Engineer: The target is a YraN family protein from Coriobacteriia.

Target sequence: MEELHAKATSVAAKFLERRGYEVLGTEIDTDAGIVDILAIDDNEDIVLVDVTVSALPSEGQHASSLSRDQRERQAAYVLAGGLTEGRADCTVRFDEIALVIVKDNRGFLRHHINCLGTTD

Starting minibinder: SLIMKEVRKAEKQVKKLVQILKDAFIEKRGYSEADADFIKNRFLNVAREYIEIYEKGKISEERTLLKVKGLRNLISDFVKDVRAGNEDVAAVTL

The predicted pose of the binder on its target:
């Protein structure tokens, strides 16, 4: 599980880079948990990405369990650190990337942009 | 059998949904026809492989139904997300 999540995070980071994001770091420890990916999008927004991984068919669907409060505390911690230095007035966005394994090591990646707030 | 009739029904639903997904990618995400076809064909290949494993006698009818229905449901969720305009989807290998 931990090894699978690390592979999923690596795949997600490479996906973001191919889409023009600048990945600043992965698996960043904060006082509110681990930020899976910290990135900058093509609008210079700071993006915190939560990565999930699951398998079809009967393992069920997986969604992020991070609350809005946890995500905001993670953002505050990251903004206080050095990785985002020089971007103090950039907006912050929260995304989710879900990988679903459908056969062997093959899967599909879903990137849900700006998923903070009213999600169940 | 009744179970295999349900599998074929789910397979037809998969085929319809991946076409809807392709169209949504082109309309909402600006994908080229070729890029959208690539994703569509990746889903169709998975569905075919599930049925082939059953035909080789390696999984039951019941297990096959679960796999094809799960894939259908996944594609349905992707269609909804892409149509909402703030989702992206890619085929990946871990």
């Amino acid at each position: 599980m931990e090894e699978l999540h690390a592979k999923a995070t690596s795949v997600a980071a490479k996906f973001l880079e191919r889409r023009g994001y600048e990945v600043l770091g992965t698996e960043i420890d904060t006082d509110a948990g681990i930020v899976d990916i910290l990135a900058i999008d093509d609008n210079e927004d700071i993006v915190l990405v939560d990565v999930t991984v699951s398998a079809l068919p009967s393992e069920g669907q997986h969604a992020s369990s991070l609350s809005r409060d946890q995500r905001e505390r993670q953002a505050a911690y990251v903004l206080a650190g050095g990785l985002t230095e020089g971007r103090a007035d950039c907006t912050v966005r929260f995304d989710e990337i879900a990988l679903v394994i459908v056969k062997d090591n093959r899967g599909f990646l879903r990137h849900h942009i700006n998923c903070l707030g009213t999600t169940d | 059998s009744l179970i295999m009739k349900e599998v074929r029904k789910a397979e037809k639903q998969v085929k319809k949904l991946v076409q809807i997904l392709k169209d949504a990618f082109i309309e909402k995400r600006g994908y080229s026809e070729a890029d959208a076809d690539f994703i569509k064909n990746r889903f169709l290949n998975v569905a075919r492989e599930y049925i082939e494993i059953y035909e080789k006698g390696k999984i039951s009818e019941e297990r096959t139904l679960l796999k094809v229905k799960g894939l259908r449901n996944l594609i349905s969720d992707f269609v909804k997300d892409v149509r909402a305009g703030n989702e992206d989807v890619a085929a990946v290998t871990l």

Analyst: All structures and binding effects here are computed predictions, not experimental measurements.

Engineer: Would changing the binder's Ile39 to Val, Phe78 to Asp and Glu87 to Ala tighten or loosen its grip?

Analyst: Loosen it greatly, by prediction. Originally, Phe78 rests against target Phe108 and Arg110, Glu87 bonds with target Arg110 and His112, and Ile39 makes no lasting contact. The candidate has no reliable docking position, and the blame can't be divided among its substitutions.

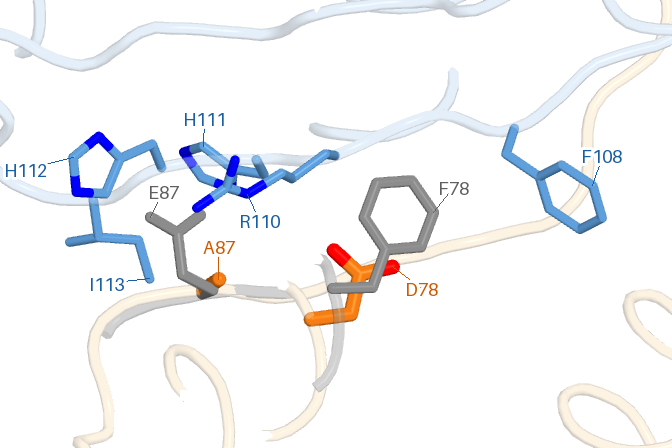
Binder Glu87 to Ala and Phe78 to Asp near target Phe108, Arg110 and His112, with old side chains gray, new ones orange and target residues blue. The close-ups each come from a single predicted structure, whose polar contacts are dashed; the text follows the consensus of the predictions, so the two can differ.

Engineer: Quick check on Phe78 to Asn alone: gain, loss, or wash?

Analyst: A large predicted loss, leaving the binder's placement uncertain. This background seems to need the aromatic ring against target Phe108 and Arg110, a surface that a small amide can't cover.

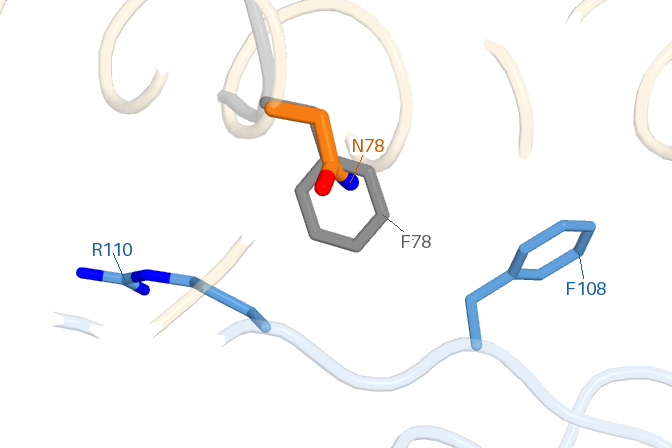
Binder Phe78 to Asn, overlaid on the earlier pose, beside target Phe108 and Arg110.

Engineer: Label Phe78 to Asp, Asp81 to Ala and Asp88 to Asn together as gain, loss, or neutral.

Analyst: Loss, predicted to be severe, with no dependable complex. Along with the ring, the binder gives up the charges pairing Asp81 with target Arg110 and Asp88 with target Arg19. That doesn't show each substitution to be harmful individually.

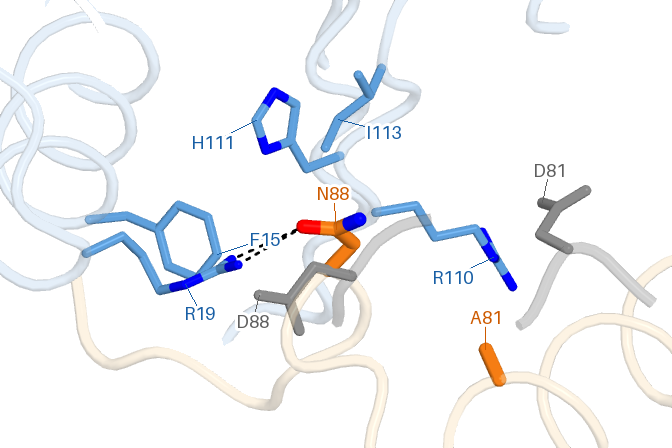
Binder Asp88 to Asn and Asp81 to Ala near target Phe15, Arg19, Arg110 and His111.

Engineer: How should Asn86 to Gln rank against the current lead?

Analyst: Below it in predicted binding. In a binder loop, Asn86 hydrogen-bonds to the backbone of target Ile113 through both its backbone and its side chain. Gln may reach too far to preserve that arrangement, though the candidate docks too uncertainly to tell.

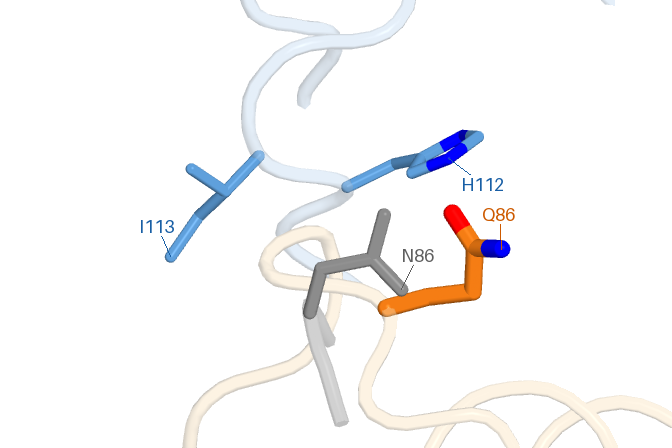
Binder Asn86 to Gln, overlaid on the earlier pose, beside target His112 and Ile113.

Engineer: Would Arg63 to Met tighten or loosen the grip?

Analyst: Neither, the predictions suggest. From the binder's third helix, both side chains merely graze target Pro57, so the positive charge appears dispensable.

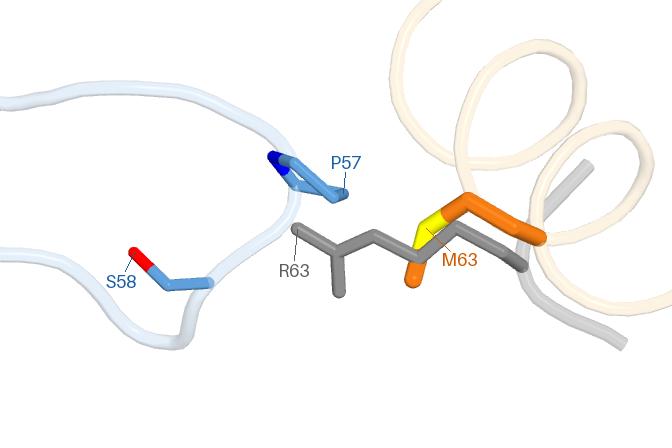
Binder Arg63 to Met near target Pro57 and Ser58.

Engineer: Is Arg42 to Leu a gain, a loss, or a wash?

Analyst: A computed loss, so the starting design remains the current lead. Arg42, on the binder's second helix, lies against target Phe108, while Leu yields no trustworthy placement. A flat, polar end group may suit that ring better than a branched hydrocarbon.

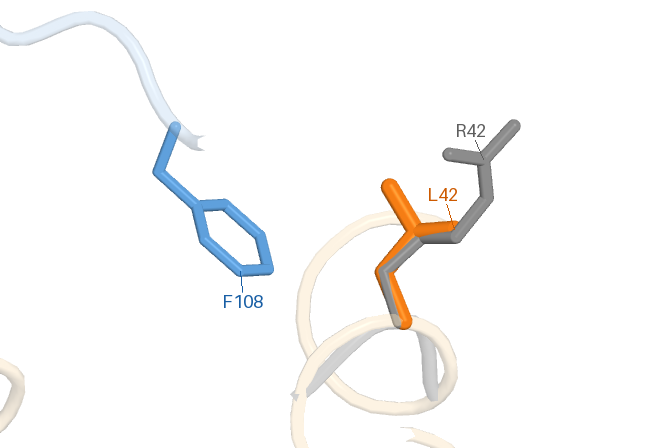
Binder Arg42 to Leu, overlaid on the earlier pose, beside target Phe108.

Engineer: What label does Lys67 to Leu get: gain, loss, or neutral?

Analyst: Gain, as modelled, and it becomes the current lead. Lys67, on the binder's third helix, only brushes target Pro57, whereas Leu nestles against both Leu56 and Pro57. This nonpolar stretch of target loop probably prefers a hydrophobic partner to a charged one.

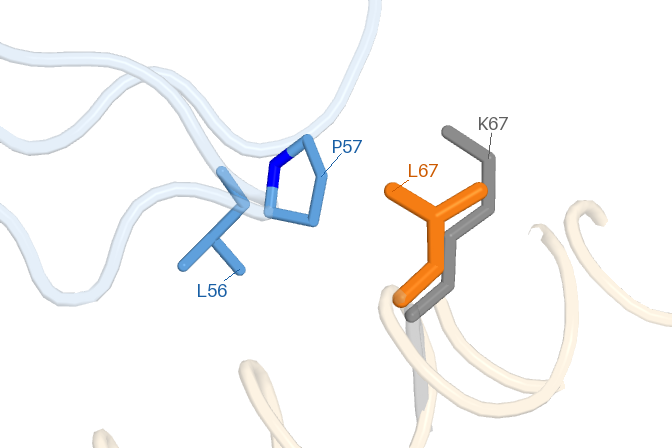
Binder Lys67 to Leu beside target Leu56 and Pro57.

Engineer: Where does Tyr50 to Phe rank against that lead?

Analyst: Below it, by prediction. Tyr50, on the binder's second helix, hydrogen-bonds to the backbone of target Val102. Phe lacks the hydroxyl and only skims target Val102 and Lys103, suggesting that the bond matters.

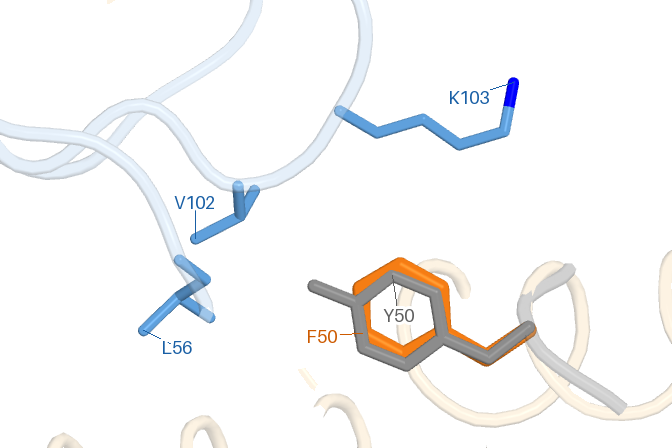
Binder Tyr50 to Phe near target Leu56, Val102 and Lys103.

Engineer: Does Leu94 to Phe tighten or loosen the hold?

Analyst: Likely neither, as computed, so Leu stays. This terminal binder residue sits against target Ala8, Leu99 and Ile101, with its backbone bonded to target Asn105. Phe keeps those contacts and also reaches target Lys7 and Val53. The site apparently accepts extra bulk without rewarding it.

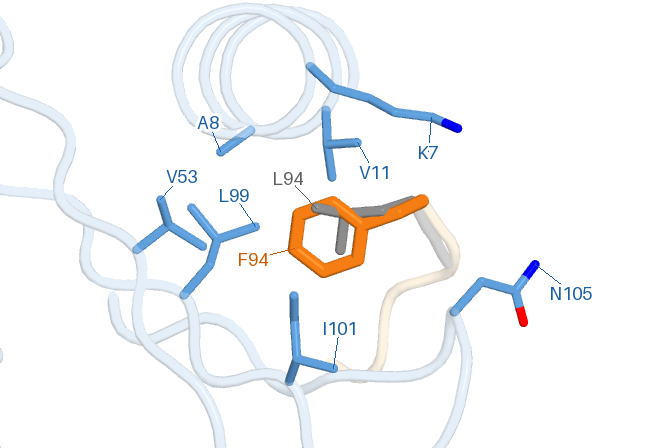
Binder Leu94 to Phe among target Lys7, Ala8, Val53, Leu99, Ile101 and Asn105.

Engineer: Phe43 to Val, Tyr50 to Asp and Gly70 to Trp: gain, loss, or wash?

Analyst: A heavy predicted loss. Val43 still meets target Phe108, and Trp70 covers target Leu56 and Val100 where Gly offered little, but Asp50 loses the bond to target Val102. The binder shifts, making new contacts while breaking those of its Arg42 with target Phe108, Glu49 with target Arg106 and Ile53 with target Lys103. Losing Tyr50 plausibly contributes, and the bulky Trp may too.

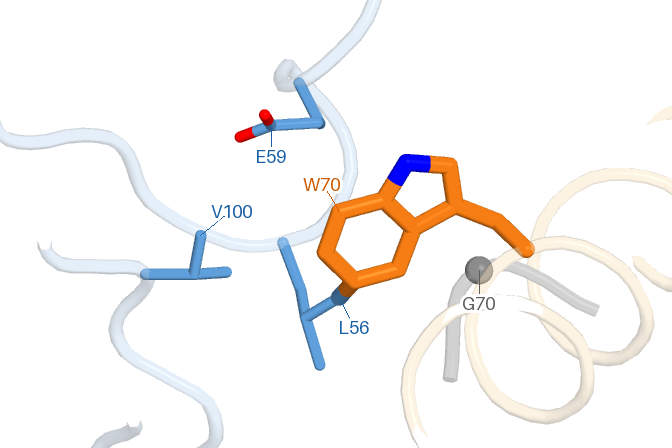
Binder Gly70 to Trp near target Leu56, Glu59 and Val100.

Engineer: Would you call Arg63 to Tyr a gain, a loss, or neutral?

Analyst: Neutral in the predictions, and it isn't kept. In the current lead, Arg63 leans on target Pro57, and the aromatic ring simply does the same.

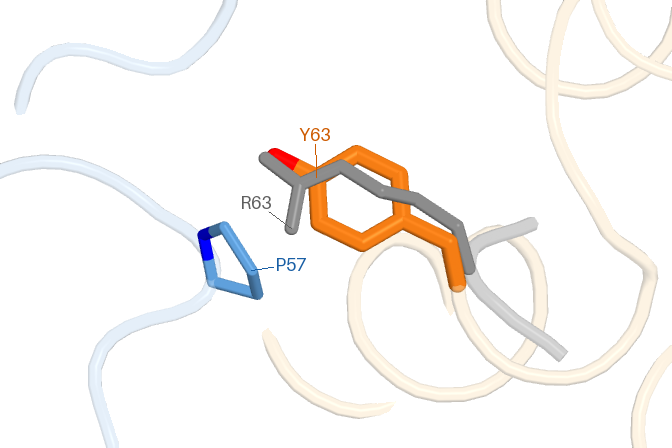
Binder Arg63 to Tyr beside target Pro57.

Engineer: How does a candidate with Val46 to Met, Glu49 to Asp and Phe78 to Asp rank?

Analyst: Far below the current lead in predicted binding, with no credible docking. In the lead, Val46 contacts target Val102, and Glu49 forms a salt bridge with target Arg106. Met might crowd its site, Asp49 might fall short, and Asp78 puts a charge near target Phe108, but these effects aren't separated.

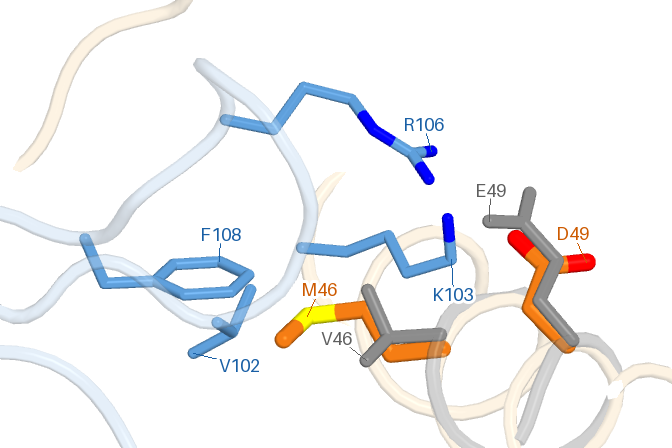
Binder Val46 to Met and Glu49 to Asp, overlaid on the earlier pose, near target Val102, Lys103 and Arg106.

Engineer: Would Asp81 to Ala by itself tighten or loosen the grip?

Analyst: Tighten it, by prediction, so it joins Leu67 in the current lead. The third helix trades a salt bridge with target Arg110 for simple packing against it, and binder Glu87 loses a hydrogen bond to target His112. Those contacts don't explain the improvement. Ala's preference for helices could contribute, as could avoiding the cost of stripping water from Asp.

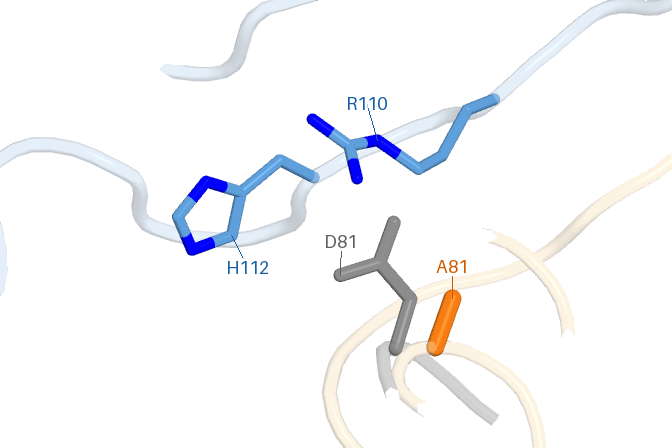
Binder Asp81 to Ala near target Arg110 and His112.

Engineer: Quick check on Leu94 to Glu: gain, loss, or wash?

Analyst: A large modelled loss, without a convincing bound arrangement. Leu and Phe both fit against target Ala8, Leu99 and Ile101, so the likely problem is burying a carboxylate among nonpolar side chains.

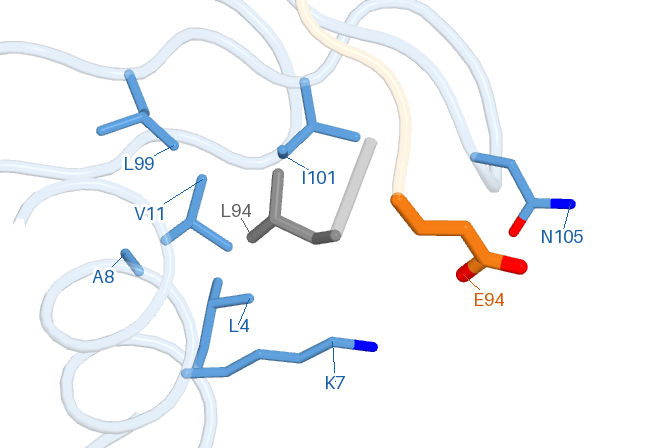
Binder Leu94 to Glu among target Ala8, Val11, Leu99 and Ile101.

Engineer: Label Phe78 to Asn, now on the current lead: gain, loss, or neutral?

Analyst: Neutral, as predicted here, so the lead stands. Contact with target Phe108 disappears, and Asn finds no stable partner. The same substitution is very costly in the starting design, so binder Leu67, Ala81 or both seem to make the ring dispensable.

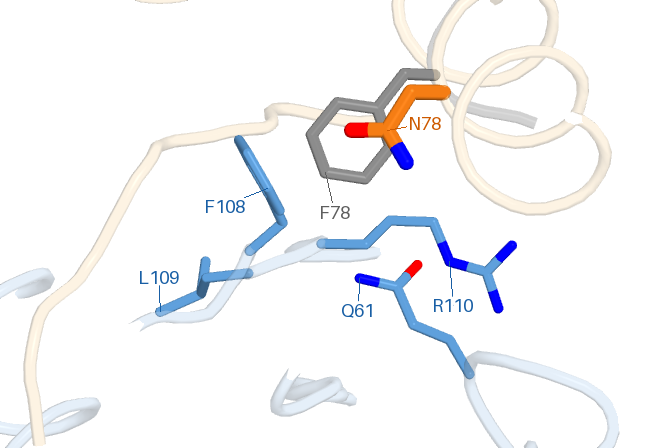
Binder Phe78 to Asn near target Gln61, Phe108 and Arg110.

Engineer: How should Arg42 to Gln, Phe78 to Asn and Glu87 to Ala together be ranked?

Analyst: Above the current lead in computed binding, and all three carry forward. Gln42 keeps the contact with target Phe108, while Asn78 leaves that ring and hydrogen-bonds to target Gln61. Ala87 gives up the salt bridge to target Arg110 and makes only glancing contact. Elsewhere, binder Glu49 and Leu74 gain packing against target Lys103 and Gln61 respectively, and binder Asp88 parts from target Phe15. No single substitution can take the credit.

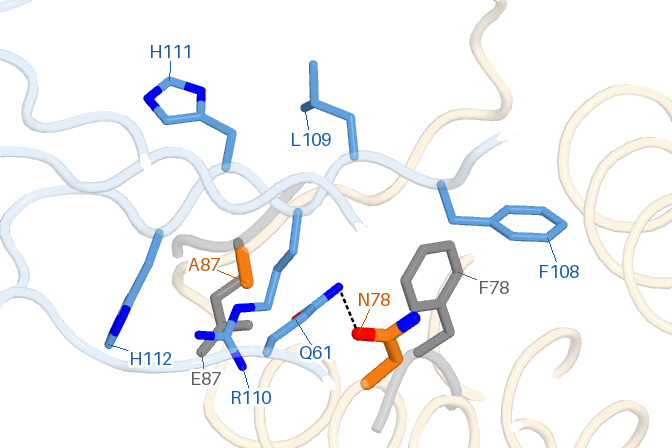
Binder Glu87 to Ala and Phe78 to Asn near target Gln61, Phe108, Arg110 and His112.

Engineer: Would Ile53 to Asp, Arg63 to Glu and Gly70 to Glu tighten or loosen the grip?

Analyst: Neither is expected, and they aren't kept. Asp53 replaces packing against target Lys103 with a salt bridge, and Glu63 loses touch with target Pro57. Glu70 lies along target Leu56, Pro57 and Ser58, bonding to the serine's backbone. Meanwhile, binder Leu71 leaves target Leu56, and binder Leu74 and Asn78 leave target Gln61. The gains and losses may cancel.

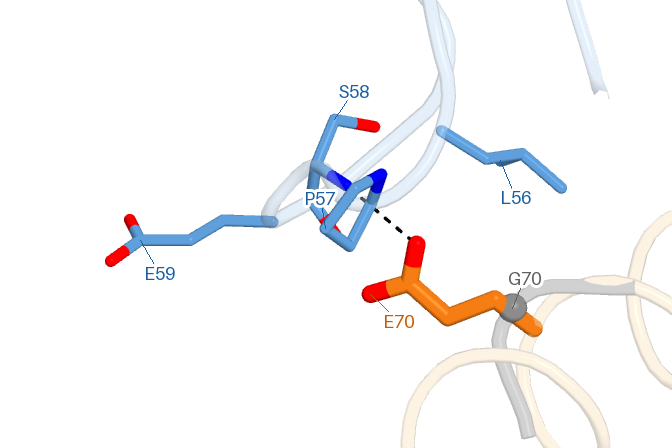
Binder Gly70 to Glu beside target Leu56, Pro57, Ser58 and Glu59.

Engineer: Which design comes out best overall?

Analyst: The one carrying Arg42 to Gln, Lys67 to Leu, Phe78 to Asn, Asp81 to Ala and Glu87 to Ala. Its predicted binding is far better than the start's, and its interface is modelled with confidence.

Its sequence: SLIMKEVRKAEKQVKKLVQILKDAFIEKRGYSEADADFIKNQFLNVAREYIEIYEKGKISEERTLLLVKGLRNLISDNVKAVRAGNADVAAVTL

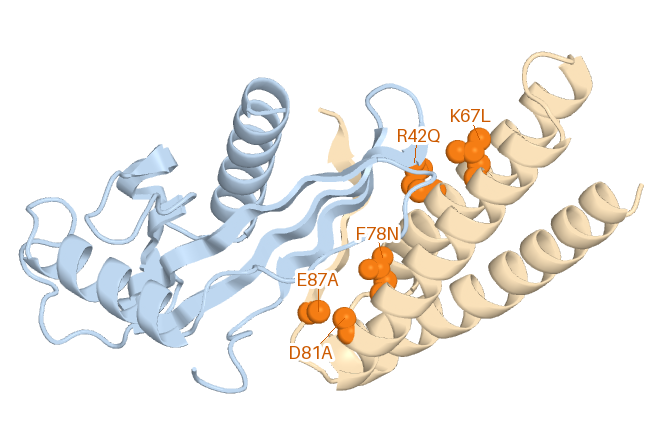
The whole final complex, with the target pale blue, the binder pale orange and side chains that differ from the start as orange spheres.

Engineer: So what does this target want from a binder?

Analyst: The predictions favor a binder strand pairing with the target's, backbone to backbone: Asp88, Ala90 and Val92 opposite target His111, Leu109 and Gly107. Flanking that strand, they prefer Asn over Gln at binder position 86, and a hydrophobic Leu or Phe at 94.

On the binder's helices, they favor Leu67 against target Leu56 and Pro57, Tyr50 with its hydroxyl on the backbone of target Val102, and Ala over Asp at 81, beside target Arg110. The best design also holds Gln42 and Phe43 against target Phe108, Val46 against target Val102, and Glu49 by target Lys103 and Arg106, though none of those choices is tested alone. Binder position 63 tolerates varied chemistry, while 78 accepts Asn only in the improved background.

They argue against Glu at binder position 94, Leu at 42 and removing the hydroxyl at 50. Every candidate with Asp at 78 also fares badly, though always alongside other substitutions.